# Fitting a nanobody to the strand surface of UPF0235 protein A2V69_00575

The nanobody covered a patch of the bacterial UPF0235 protein A2V69_00575 built mostly from β-strands, where a phenylalanine and several isoleucines lay among lysines and other polar side chains. All structures and binding effects described here were computed, not measured in a laboratory.

Target sequence: MKIFVKAKPKARENKIEKIDESNFIVSVKAAPIKGKANEAIIESLAEYFHVGNSDIEIIRGHKSREKIIEINK

Starting nanobody: QVQLQESGGGLVQAGGSLRLSCAASGNLSSIWPMGWYRQAPGKERELVAGILSNGGTAYADSVKGRFTISRDNAKNTVYLQMNSLKPEDTAVYYCAVIAFLSRDDDSLYPYWGQGTQVTVSS

The nanobody's binding loops, CDR1, CDR2 and CDR3, all met the target, as did part of its framework. Each round made substitutions in the parent sequence, meaning the best design up to that point.

## Round 1: P33D/D106P

P33 in CDR1 rested against target F4 and E66, while D106 in CDR3 touched target K8 and formed a salt bridge with K6. The variant ranked far lower and had no reliable placement on the target. A carboxylate near target E66 and the loss of one beside the lysines could both have hurt.

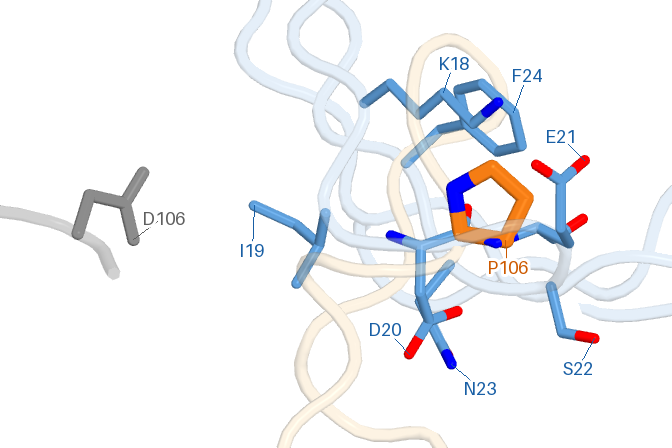
D106P overlaid on the parent pose near target K18 to F24, with the old side chain gray, the new one orange and target residues blue. In every panel, a dashed line is a polar contact in that particular model; only those that persist from model to model count as bonds in the text.

## Round 2: L52R/D106P

D106P again removed the acid beside target K6, and arginine replaced CDR2's L52, which lay against target F4, R60, E66 and I68. Predicted binding weakened sharply. No dependable arrangement emerged, but arginine may have suited neither the hydrophobic neighbors nor target R60.

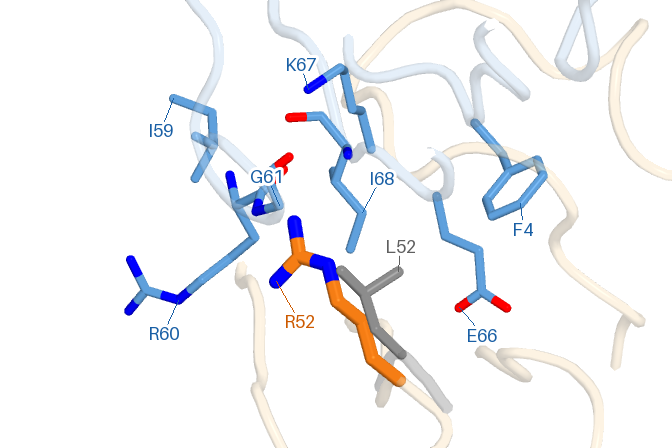
L52R overlaid on the parent pose beside target F4, R60, E66 and I68.

## Round 3: S53K/D106T

S53 in CDR2 hydrogen-bonded to target E66, and binder D106 paired with target K6. Replacing both gave a much poorer predicted binder, with uncertain contacts. The added net positive charge was a possible liability near the target's lysines.

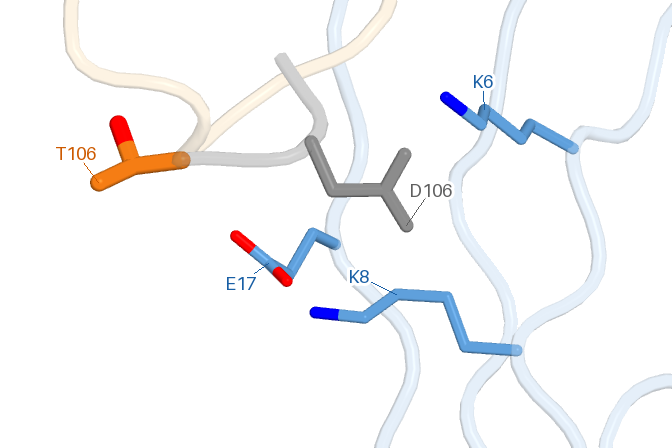
D106T overlaid on the parent pose near target K6, K8 and E17.

## Round 4: A58E/D106W

Glutamate replaced CDR2's small A58, which touched target I68, and tryptophan replaced the acid facing target K6 and K8. This was computed to be strongly unfavorable. The complex could not be modelled confidently; crowding and the missing salt bridge were both plausible causes.

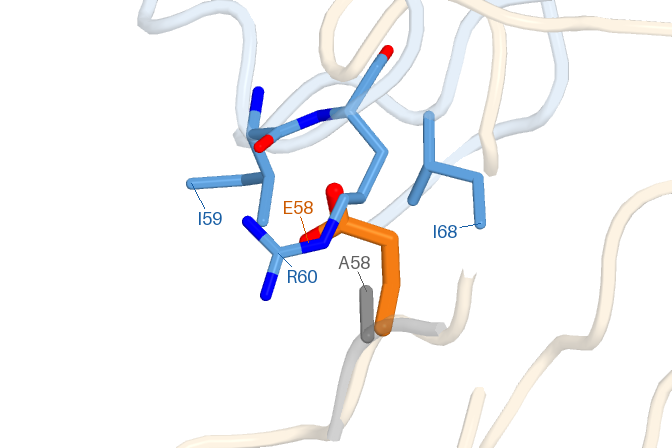
A58E overlaid on the parent pose near target I59, R60 and I68.

## Round 5: A58F/Y59W

In CDR2, A58 met target I68 and the backbone of Y59 hydrogen-bonded to target K2. With both enlarged, the design ranked far lower. Its placement was unreliable, perhaps because the rings needed more room than the interface offered.

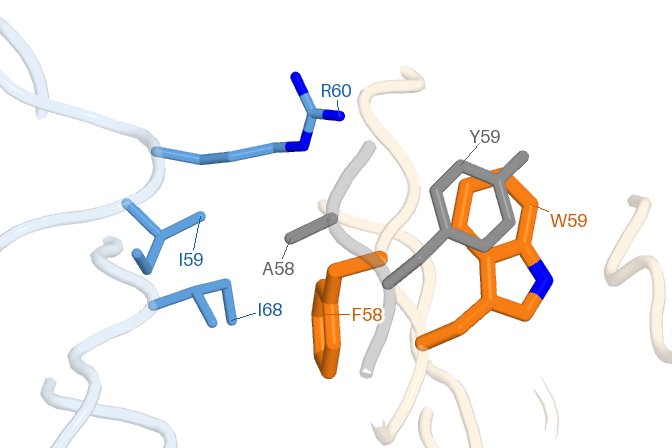
A58F/Y59W with target I59, R60 and I68.

## Round 6: L52T/L108E

Both binder leucines touched target F4, with L52 also reaching target I68 and CDR3's L108 covering target I19, N23 and I25. The pair was predicted to weaken binding greatly. No trustworthy pose remained, possibly because too much hydrophobic surface had gone.

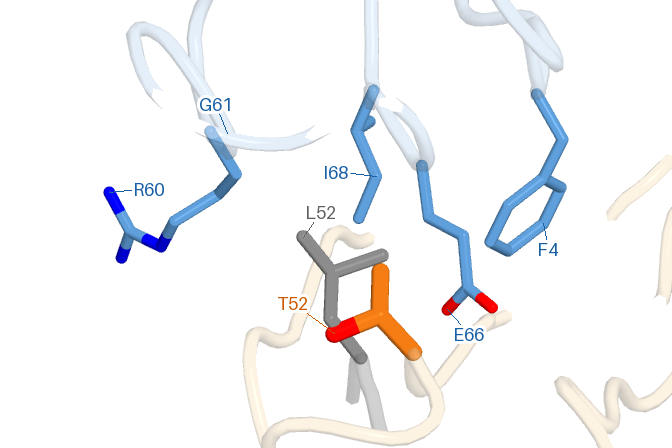
L52T among target F4, R60, E66 and I68.

## Round 7: P33L/A58K

Leucine replaced the proline against target F4 and E66, and lysine replaced the alanine against target I68. The modelled interface deteriorated badly, leaving no interpretable contacts. Lysine's length and charge may have been hard to accommodate, although the leucine could also have contributed.

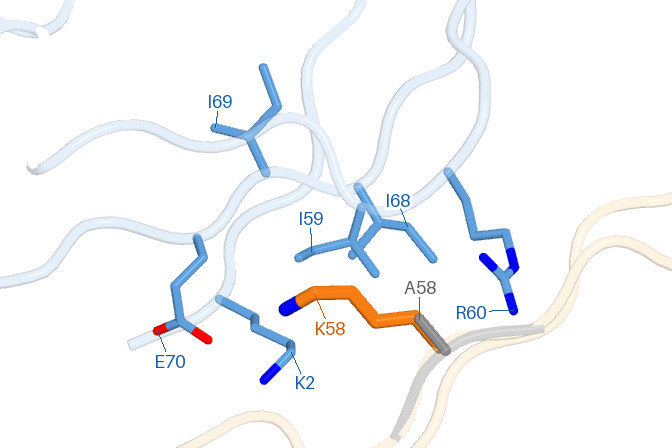
A58K overlaid on the parent pose near target K2, R60 and I68.

## Round 8: P33T/L108N

Polar residues replaced binder P33, beside target F4 and E66, and binder L108, over target F4, I19, N23 and I25. The ranking was essentially unchanged, so the parent sequence stayed.

In a shifted pose, T33 kept target F4 and hydrogen-bonded to N23, while binder N108 only grazed target I19 and I25. Binder W32 settled against target F4, V5 and K6, but CDR2 lost contacts with target R60, and binder I98 left target F4. Gains and losses apparently balanced.

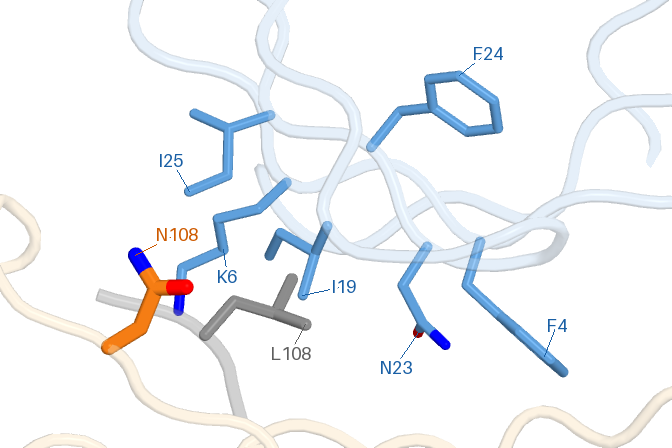
L108N near target F4, I19, N23 and I25.

## Round 9: G50D/F100L

G50 in CDR2 just brushed target I68, and F100 in CDR3 leaned on target K6. A far poorer predicted binder resulted, without a credible pose. Aspartate may not have fitted where glycine sat, but its effect was not isolated.

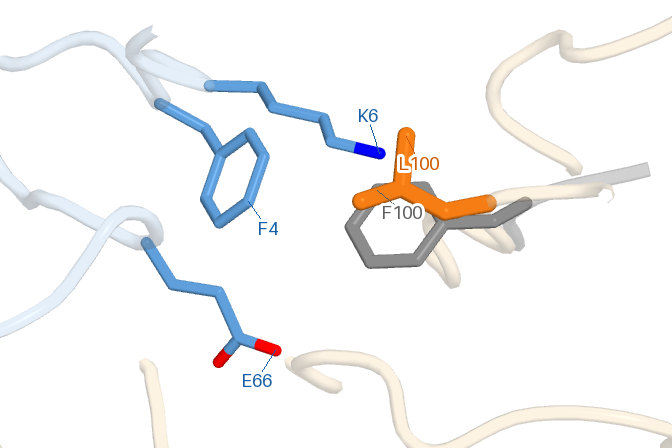
F100L overlaid on the parent pose near target F4, K6 and E66.

## Round 10: W32F/P33Q

In the parent's CDR1, W32 had no consistent target contact, and P33 touched target F4 and E66. The modelled interface improved greatly, and this became the parent sequence.

The pose shifted, laying F32 across target F4, V5, K6 and E66, while Q33 touched target F4 and hydrogen-bonded to N23. Binder L47 and A58 also reached target F4, though CDR2 lost backbone hydrogen bonds to target E66 and R60. As in round 8, a neutral polar residue at 33 accompanied an engaged aromatic ring at 32, suggesting that the positions cooperated.

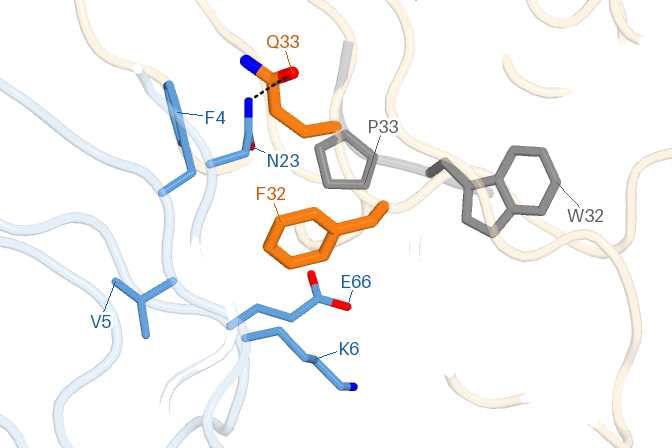
W32F/P33Q near target F4, V5, K6, N23 and E66, with the old binder overlaid on the new pose.

## Round 11: S53R/G56D

Within CDR2, S53 still hydrogen-bonded to target E66, and G56 scarcely reached target R60 and I68. The substitutions were predicted to strengthen binding and were carried forward. R53 formed a salt bridge with target E66, and D56 lay against target R60. These complementary charges probably outweighed R53's closeness to the positive target K6.

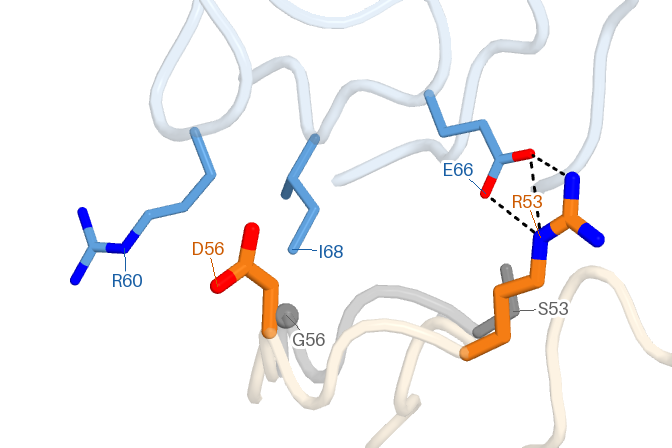
S53R/G56D with target R60, E66 and I68.

## Round 12: L52F/Y59N

Binder L52 sat against target F4, E66 and I68, and Y59 held target K2 through its backbone. The variant ranked far lower. N59 kept that bond and F52 additionally touched target K67, but binder F32 lost target F4 and V5, and D56 lost target R60. The larger ring may have disturbed the surrounding fit.

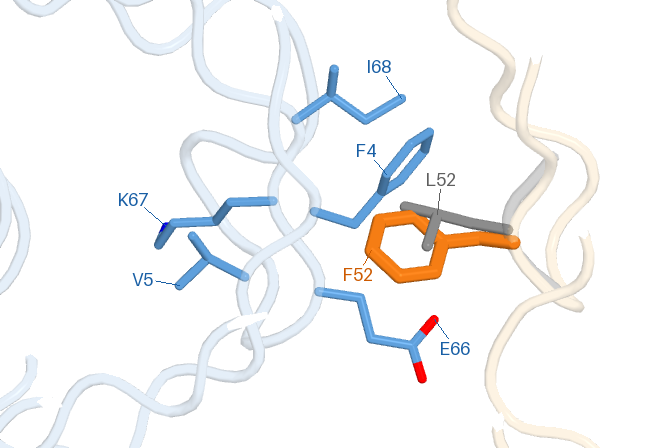
L52F among target F4, V5, E66, K67 and I68.

## Round 13: Y59D/I98V

Aspartate replaced the tyrosine bonded to target K2, and valine shortened CDR3's I98, which touched target N23. This was computed to be favorable and became the parent sequence. D59 retained the backbone bond, V98 met target I19 and N23, and binder Q33 nestled against target N23. An acid near a lysine or a snugger fit could each explain the gain.

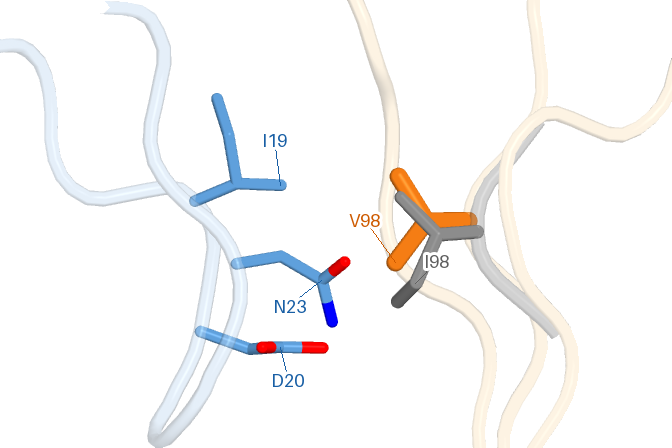
I98V beside target I19, D20 and N23.

## Round 14: D106N/L108Q

Binder D106 now formed its salt bridge with target K8, and L108 covered target K6, I19 and I25. The modelled interface deteriorated. N106 made a hydrogen bond to target K8 instead, and Q108 kept the isoleucines but lost target K6. Contacts gained elsewhere seemingly did not repay the lost charge pairing and hydrophobicity.

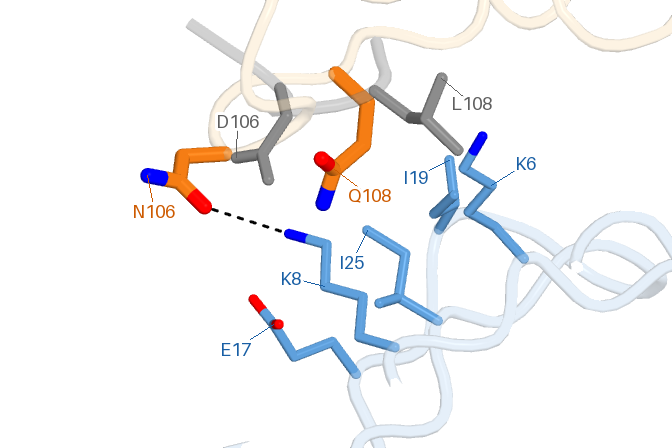
D106N/L108Q near target K6, K8, I19 and I25.

## Round 15: F32L/P110R

Binder F32 spanned target F4, V5, K6 and E66, and CDR3's P110 rested on target I19. Predicted binding weakened severely. L32 retained only target E66, and R110 merely skimmed target I19 and D20, so both substitutions probably cost useful packing.

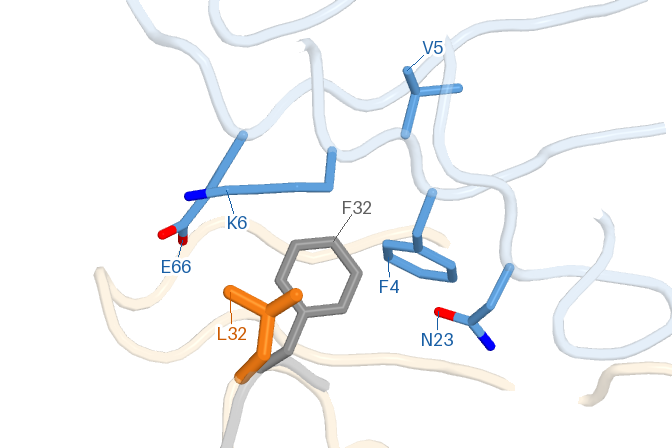
F32L with target F4, V5, K6 and E66.

## Round 16: F32W/Q33K

Tryptophan returned in place of the phenylalanine over target F4, V5, K6 and E66, and lysine replaced the glutamine hydrogen-bonded to target N23. The design ranked lower. W32 kept those contacts, reached target N23 and hydrogen-bonded to target E66. K33 still touched target F4 and N23 but lacked the hydrogen bond, making it the likelier, though unproven, cause.

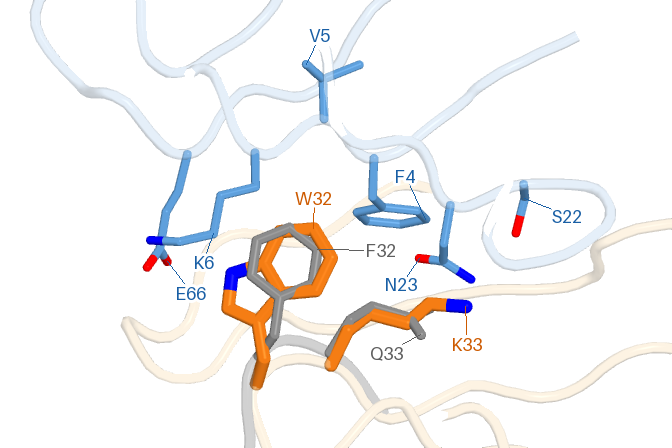
F32W/Q33K near target F4, K6, N23 and E66.

## Round 17: L52Y/A58R

Binder L52 and A58 shared target F4 and I68, and also touched target E66 and K2, respectively. Enlarging both produced a much poorer predicted binder. It had no dependable placement, consistent with limited room under CDR2.

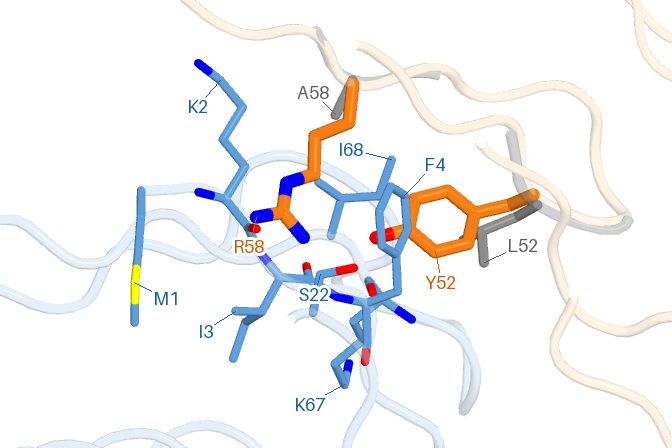
L52Y/A58R overlaid on the parent pose near target K2, F4, K67 and I68.

## The best design and what the target favors

The round 13 design, W32F/P33Q/S53R/G56D/Y59D/I98V, was the best overall, ranking far higher than the start with a confidently predicted interface.

Final nanobody: QVQLQESGGGLVQAGGSLRLSCAASGNLSSIFQMGWYRQAPGKERELVAGILRNGDTADADSVKGRFTISRDNAKNTVYLQMNSLKPEDTAVYYCAVVAFLSRDDDSLYPYWGQGTQVTVSS

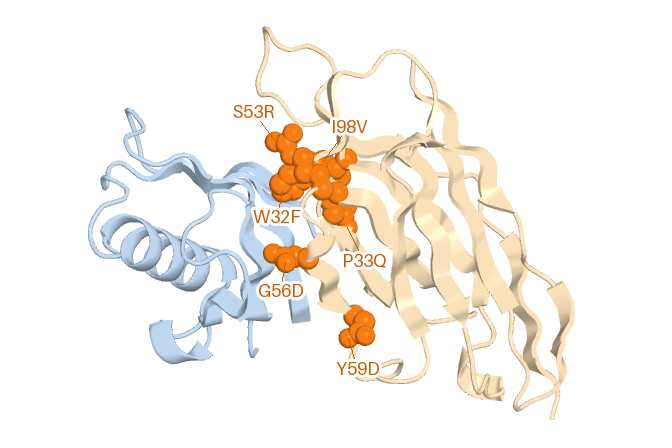
The final complex, with the target pale blue, the binder pale orange and side chains that differ from the start as orange spheres.

The predictions favored close packing around target F4, supplied by an aromatic ring at binder position 32, leucines at 47 and 52, and a small alanine at 58. A neutral hydrogen-bonding glutamine at 33 linked this center to target N23, while nonpolar V98, L108 and P110 covered target I19.

Around that center, the favored design matched charges: binder R53 with target E66, D56 with target R60, and D106 with target K8. Binder D59 held target K2 through its backbone, and the unvaried framework residues R45 and D61 formed salt bridges with target E21 and K2.

The predictions argued against enlarging binder A58, replacing L52, removing the acid at 106 or the ring at 32, and putting a charge at 33. Because substitutions always came in pairs, each of these single-position preferences remained an inference.